Reading an antibody interface on a HicB-like antitoxin

The surface this antibody covers combines a few strands, the loops beside them and a helical stretch, with hydrophobic side chains lying among polar and charged ones. It belongs to a bacterial HicB-like antitoxin domain-containing protein.

Target sequence: MMNSRHLQYNVIFRPEPEGGFTALVPSLAGCISFGKDLSKAKEMIIDAIQGYLASLQKHGEPIPSDDENFVSSISIPKSLKAHYA

The binder is an Fv, with heavy (HC) and light (LC) variable domains: VH: DVQLQESGPSLVKPSQTLSLTCSVTGDSISRNFWSWIRKFPGNRLEYMGYVFFNGRKYYNPSLKSRISITRDTSKNQYYLDLNSVTTEDTATYYCANDFRFYWGQGTLVTVSA VL: DIVLTQSPATLSVTPGNSVSLSCRASQSVNQKLHWYQQKSHESPRLLIKYADTLHSGIPSRFSGSGSGTDFTLSINSVETEDFGMYFCQQSRYRPRTFGGGTKLEIK

Predicted complex (target, then binder):
Amino acid sequence: MMNSRHLQYNVIFRPEPEGGFTALVPSLAGCISFGKDLSKAKEMIIDAIQGYLASLQKHGEPIPSDDENFVSSISIPKSLKAHYA
Amino acid sequence: DVQLQESGPSLVKPSQTLSLTCSVTGDSISRNFWSWIRKFPGNRLEYMGYVFFNGRKYYNPSLKSRISITRDTSKNQYYLDLNSVTTEDTATYYCANDFRFYWGQGTLVTVSA
Amino acid sequence: DIVLTQSPATLSVTPGNSVSLSCRASQSVNQKLHWYQQKSHESPRLLIKYADTLHSGIPSRFSGSGSGTDFTLSINSVETEDFGMYFCQQSRYRPRTFGGGTKLEIK
Repeated sequence: MMNSRHLQYNVIFRPEPEGGFTALVPSLAGCISFGKDLSKAKEMIIDAIQGYLASLQKHGEPIPSDDENFVSSISIPKSLKAHYA
Repeated sequence: DVQLQESGPSLVKPSQTLSLTCSVTGDSISRNFWSWIRKFPGNRLEYMGYVFFNGRKYYNPSLKSRISITRDTSKNQYYLDLNSVTTEDTATYYCANDFRFYWGQGTLVTVSA
Repeated sequence: DIVLTQSPATLSVTPGNSVSLSCRASQSVNQKLHWYQQKSHESPRLLIKYADTLHSGIPSRFSGSGSGTDFTLSINSVETEDFGMYFCQQSRYRPRTFGGGTKLEIK
């Protein structure tokens, strides 16, 4: 029996110095993709998640989700006197 | 400039544990994922497993009871342990980040009595 | 596991001619297919990532095409430095898997 409305996964998108974006899913070990722009990176990570979940299902492994988490960004003002790495 | 270098014994006896170290320079093993891949005689490649940036691991089911991948982030090294080896484990072993497509030079490990 | 079948197993070519190498997946890997070159006593060298994207520093005579199950690596005007083994790798499914390779050799 397969009952899958929607699963939630938090994705980190990282712009690359050479252009494009790396996308990765912290809750899915090894689930990572690349796209030339954000739209393509999103498309590619959705596909990677689907393949990852299919592999978990094939091997009878538990399917994790991020349903109980949320992610937010919090802004902290920079000090003009500090060196930021 | 990212470099990966395998180190460890080149000869291991059957039933022993094969242990290898990958030393990484130019990138942090706390990012992405870091893999072990082996190439058998006859040019067949097998993906063994990896450690993810947050310490989670994946092992190929073909090896799951025999393989362990660990890391030491303070040394920027990660490790392969393969237990109970047989002559069929003779291969060239690579450490790699095959998302960024970095590969070590490879080290031949022969399993022989 | 996803089986990648590469053909031909060996391809003999005169330098200056063009060739195509095939990689066929046992089920769709969409665009998550990568091409490597490996010469004797060297580590694999990435040529093409994500089916059709030329890796930085790789000569433009290399190109990749395909999606889903059928993929092609093309080498336009083969040079003597191109001889060696070629592998495809899929990264959509776990474990990641490799093809059996195509040996490109001088005719």

Residues marked HC or LC belong to the antibody and all others to the target, numbered sequentially along each chain rather than by an antibody scheme. Nothing here was made or tested in a lab, so every structure and binding effect is a prediction. Each design is compared with the working design, the best one so far.

What does HC p.Ser30Thr do in CDR-H1, where the serine makes no steady contact with the target? The mutation is predicted to be harmless. Threonine stays out of contact too, so its extra methyl group probably has nothing to act on. The starting sequence remains the working design.

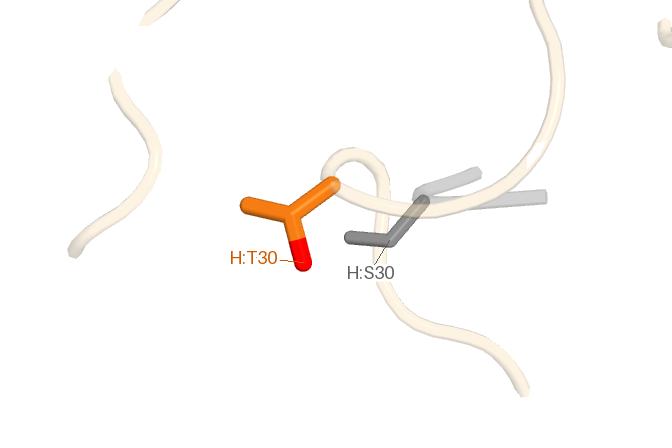
HC p.Ser30Thr, with the old side chain in gray and the new in orange; target residues, blue in these close-ups, are too distant to appear here. Throughout, dashed lines are the polar contacts of just the one model drawn; the text goes by what most predictions agree on, which may be fewer bonds.

How does LC p.Tyr93Leu fare in CDR-L3, where the tyrosine lies against helical Gly51 and Ala54? The modelled interface deteriorates, and tyrosine stays. Leucine keeps Gly51 but misses Ala54. Small residues leave a flat patch on a helix, which a broad ring probably covers better.

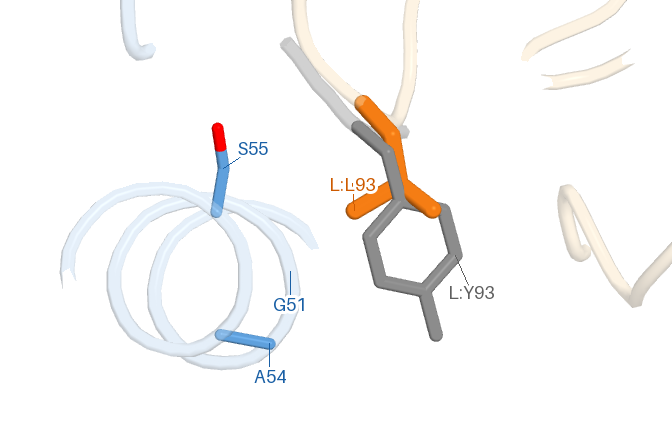
LC p.Tyr93Leu beside Gly51, Ala54 and Ser55.

What about HC p.Arg56Pro in CDR-H2? The arginine rests on Ser27 and hydrogen-bonds to its backbone. Replacing it is predicted to be harmless but brings no gain, so it stays. Proline only grazes Ala29, and HC Asn54 loses its hydrogen bond to the Pro26 backbone, suggesting that these polar contacts contribute little.

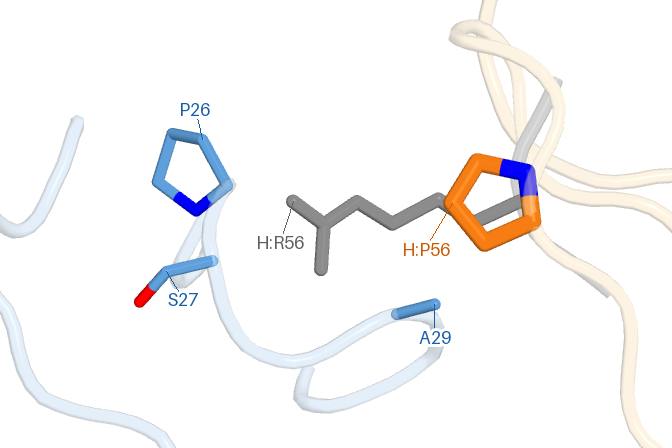
HC p.Arg56Pro near Pro26, Ser27 and Ala29.

What follows from LC p.Arg94Ile in CDR-L3? This arginine packs against and hydrogen-bonds to Tyr52, forms a salt bridge with Glu61, and bonds to Ser55 through its own backbone. The modelled interface improves, and isoleucine joins the working design.

It keeps the backbone bond and packs against both Tyr52 and Ser55. The salt bridge goes, as does the hydrogen bond from HC Arg56 to Ser27. A compact hydrophobic fit against the helix seems to be worth more than a charge pair that must compete with water.

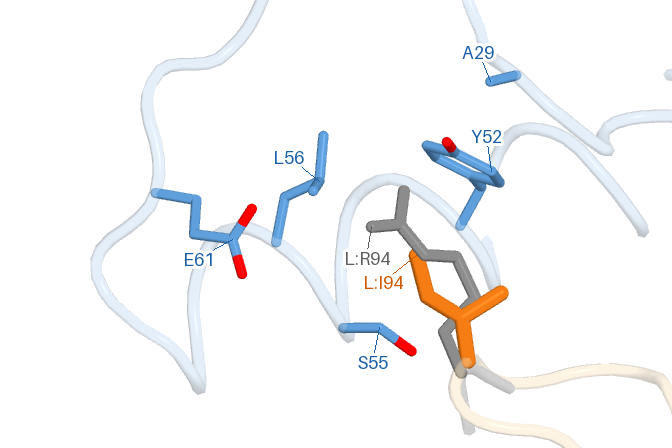
LC p.Arg94Ile with Tyr52, Ser55, Leu56 and Glu61.

Where does HC p.Phe52Leu lead? In the working design, this CDR-H2 ring lies across Val25, Pro26, Leu28, Ala29 and Gly30, where a strand runs into a loop. The mutation is predicted to be harmful and is dropped. Leucine reaches only Ala29. HC Phe53 leaves Leu24 and HC Asn54 loses its bond to Pro26, although HC Arg56 regains its bond to Ser27. The smaller side chain probably leaves too much of the loop uncovered.

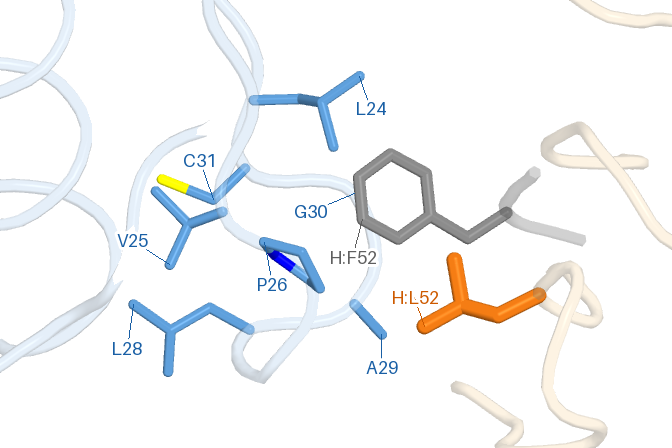
HC p.Phe52Leu against the stretch from Leu24 to Cys31.

And HC p.Phe52Trp, replacing the same ring on the same loop? This one is predicted to be helpful and is carried forward. Tryptophan gives up Val25 but extends the packing to Leu24, Cys31 and Ile32, and it hydrogen-bonds to the Pro26 backbone. The site appears to reward a broad aromatic face, and the indole also offers a donor that phenylalanine lacks.

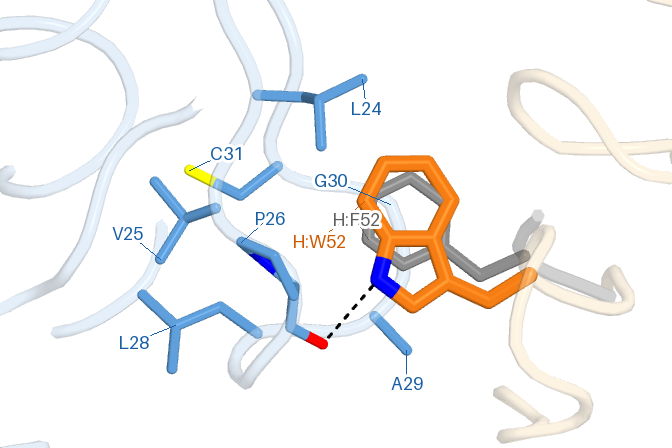
HC p.Phe52Trp with Leu24, Pro26, Ala29, Gly30 and Cys31.

How does CDR-L1 respond to LC p.Asn30Phe, given that the asparagine touches and hydrogen-bonds to helical Asp47? The modelled interface is about as good as before, and asparagine stays. Phenylalanine lies along Glu43, Met44 and Asp47, so wider packing may simply offset the lost hydrogen bond.

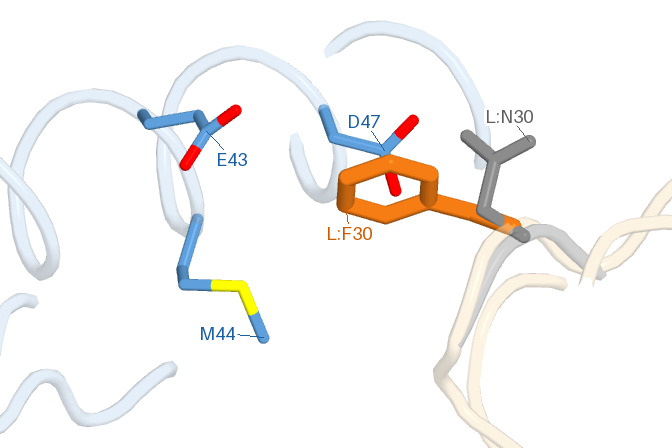
LC p.Asn30Phe alongside Glu43, Met44 and Asp47.

What happens with LC p.Ile94Trp, where isoleucine packs against Tyr52 and Ser55? The modelled interface deteriorates sharply, so isoleucine is retained. Tryptophan keeps the backbone bond to Ser55, but its packing shifts to Gly30 and Tyr52.

Elsewhere, HC Trp52 loses its bond to Pro26, HC Phe53 leaves Leu24, and LC Asp1 loses a bond to His59. HC Arg100 also comes close to the similarly charged Arg14. Such scattered changes suggest that the ring is too bulky here and disturbs how the whole antibody sits.

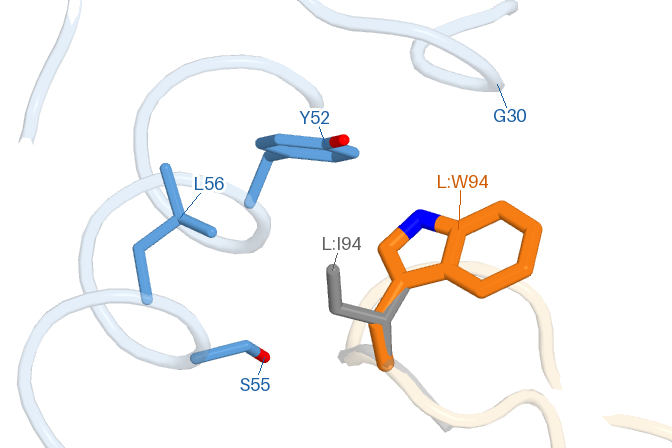
LC p.Ile94Trp among Gly30, Tyr52, Ser55 and Leu56.

What comes of LC p.Lys32His in CDR-L1? The lysine currently forms a salt bridge with Asp47, bonds to the Met44 backbone and touches Ala48. The mutation is predicted to be helpful and enters the working design.

Histidine hydrogen-bonds to Ser33 on the strand and Asp47 on the helix while packing against Met44 and Ala48. LC Lys49 gains a salt bridge with Glu18 and contact with Phe34, and HC Phe99 reaches Leu24, though LC Asp1 loses its bond to His59. A shorter polar side chain may link strand and helix more snugly, without the cost of burying lysine's charge.

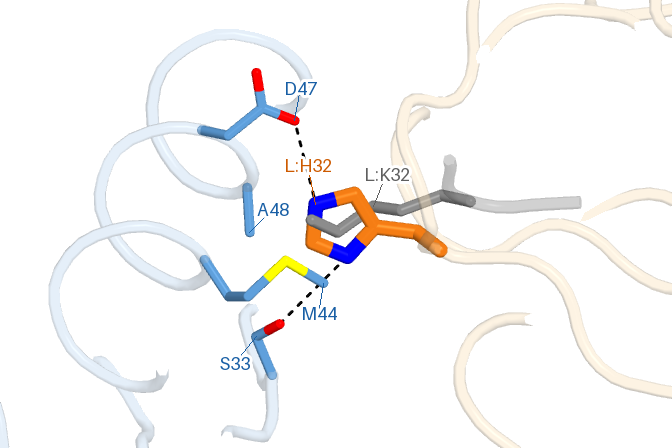
LC p.Lys32His with Ser33, Met44, Asp47 and Ala48.

Does HC p.Lys57Ile matter, at a CDR-H2 position with no lasting target contact? It is predicted to be harmless and is not adopted. Isoleucine finds no partner either, which likely explains why removing the charge does so little.

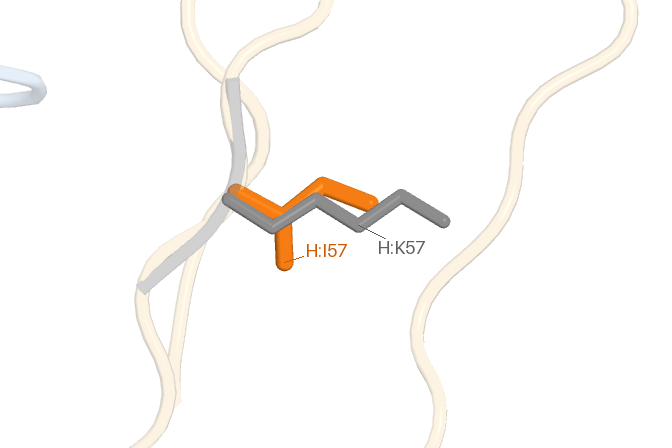
HC p.Lys57Ile, with no target residue near enough to draw.

What of HC p.Phe99Ile in CDR-H3, where the ring spans Arg14, Thr22, Leu24 and Ile32 on the strands? The modelled interface holds roughly steady, and phenylalanine remains. Isoleucine keeps only Ile32. The contacts do not explain why so much packing can go at so little cost.

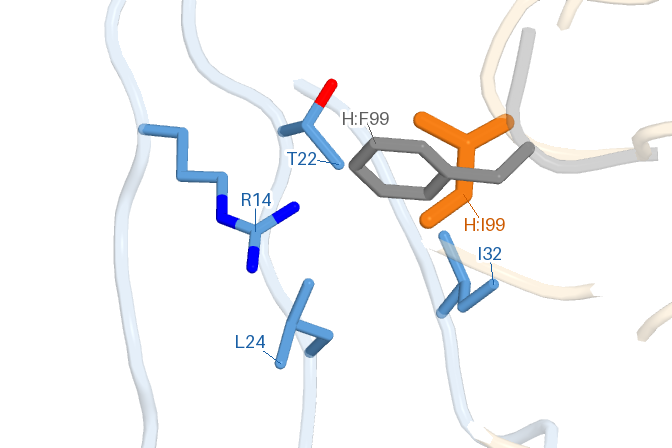
HC p.Phe99Ile facing Arg14, Thr22, Leu24 and Ile32.

How does HC p.Phe53Tyr turn out, on a CDR-H2 ring that touches Leu24 and Pro26? The prediction is that it is harmless, and the working design is unchanged. Tyrosine keeps Leu24 and loses Pro26, while LC Ile94 picks up Leu56. The added hydroxyl makes no hydrogen bond to the target, so it probably has little to offer.

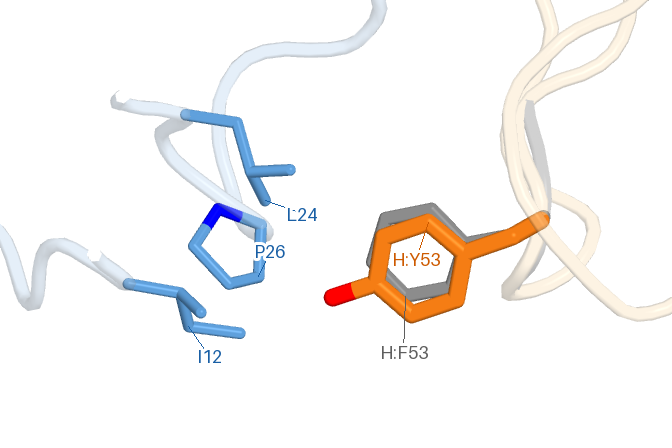
HC p.Phe53Tyr near Ile12, Leu24 and Pro26.

What is the effect of LC p.Tyr50Pro in CDR-L2, where tyrosine lies on Ser33 and Phe34? It is predicted to be harmful and is set aside. Proline merely brushes Phe34 and Met44. LC Thr53 gains contact with Phe34, but LC His32 loses its bond to Ser33. Both the missing aromatic surface and proline's constraint on the backbone could be responsible.

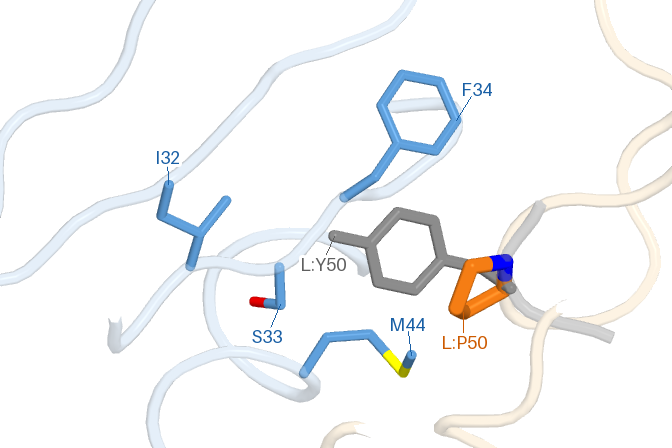
LC p.Tyr50Pro with Ile32, Ser33, Phe34 and Met44.

How does LC p.His32Gln compare, when histidine bonds to Ser33 and Asp47 and packs against Met44 and Ala48? The modelled interface neither improves nor deteriorates appreciably, so histidine stays. Glutamine keeps both hydrogen bonds and adds one to the Met44 backbone, but loses the packing, and HC Arg100 approaches Arg14. This suggests that linking Ser33 to Asp47 needs neither a ring nor a positive charge.

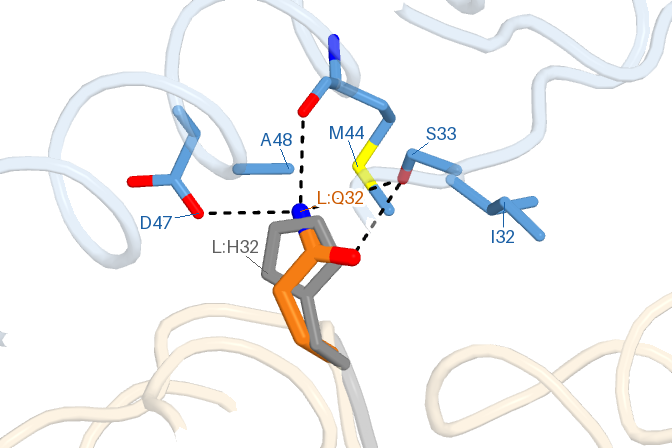
LC p.His32Gln amid Ser33, Met44, Asp47 and Ala48.

What does HC p.Arg56Gly change, now that the arginine only rests against Ser27? Removing the side chain is predicted to be harmless, though not enough of a gain to keep. Glycine has just a glancing contact with Ala29, again implying that contact with Ser27 is dispensable.

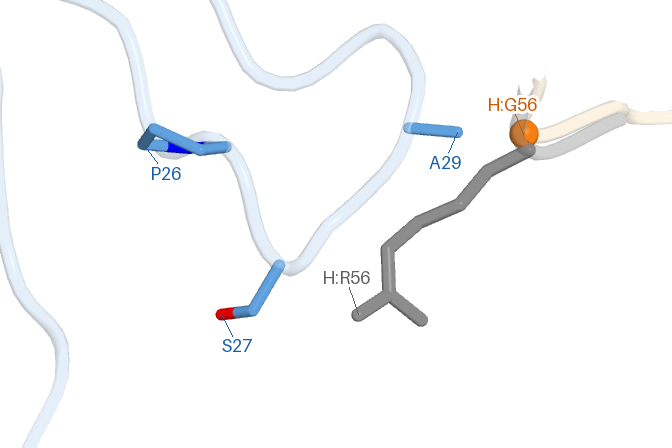
HC p.Arg56Gly beside Pro26, Ser27 and Ala29.

And how does HC p.Arg56Lys do at that same Ser27 contact? The modelled interface is essentially unchanged, and arginine remains. Lysine preserves both the charge and the packing. With proline and glycine also tolerated, this position seems largely indifferent to its side chain.

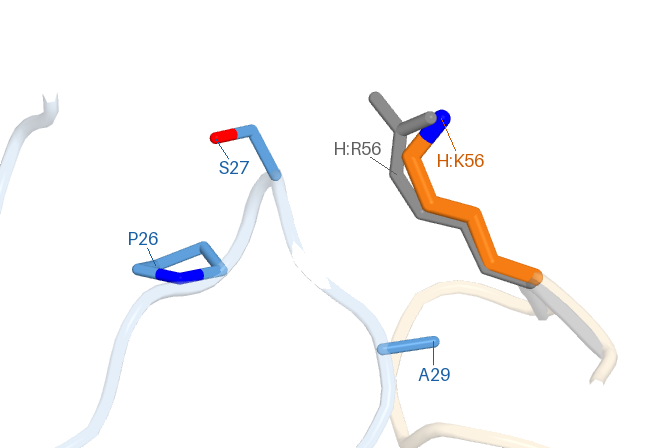
HC p.Arg56Lys next to Pro26, Ser27 and Ala29.

The best design overall carries LC p.Arg94Ile, HC p.Phe52Trp and LC p.Lys32His. Its modelled interface is far better than the starting one and is predicted with confidence.

Final sequence: VH: DVQLQESGPSLVKPSQTLSLTCSVTGDSISRNFWSWIRKFPGNRLEYMGYVWFNGRKYYNPSLKSRISITRDTSKNQYYLDLNSVTTEDTATYYCANDFRFYWGQGTLVTVSA VL: DIVLTQSPATLSVTPGNSVSLSCRASQSVNQHLHWYQQKSHESPRLLIKYADTLHSGIPSRFSGSGSGTDFTLSINSVETEDFGMYFCQQSRYIPRTFGGGTKLEIK

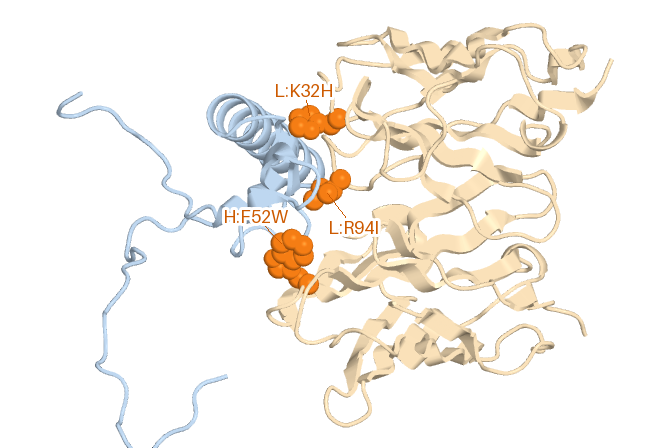
The final complex, with the target in pale blue, the binder in pale orange and the side chains that differ from the start as orange spheres.

For this target, the predictions favor a broad aromatic at HC 52, preferably tryptophan, covering the stretch from Leu24 to Ile32 and bonding to the Pro26 backbone. They favor a compact hydrophobic residue such as isoleucine at LC 94, against Tyr52 and Ser55, and histidine or glutamine at LC 32, linking Ser33 and Asp47. Tyrosine is worth keeping at LC 50, over Ser33 and Phe34, and at LC 93, over Gly51. The substitutions tried at HC 30, 53, 56, 57 and 99 and at LC 30 make little predicted difference.

The models argue against leucine at HC 52 or LC 93, proline at LC 50 and especially tryptophan at LC 94. They also give little reason to protect the starting salt bridges at LC 32 and LC 94, where a side chain that fits is predicted to do better than one that matches charge.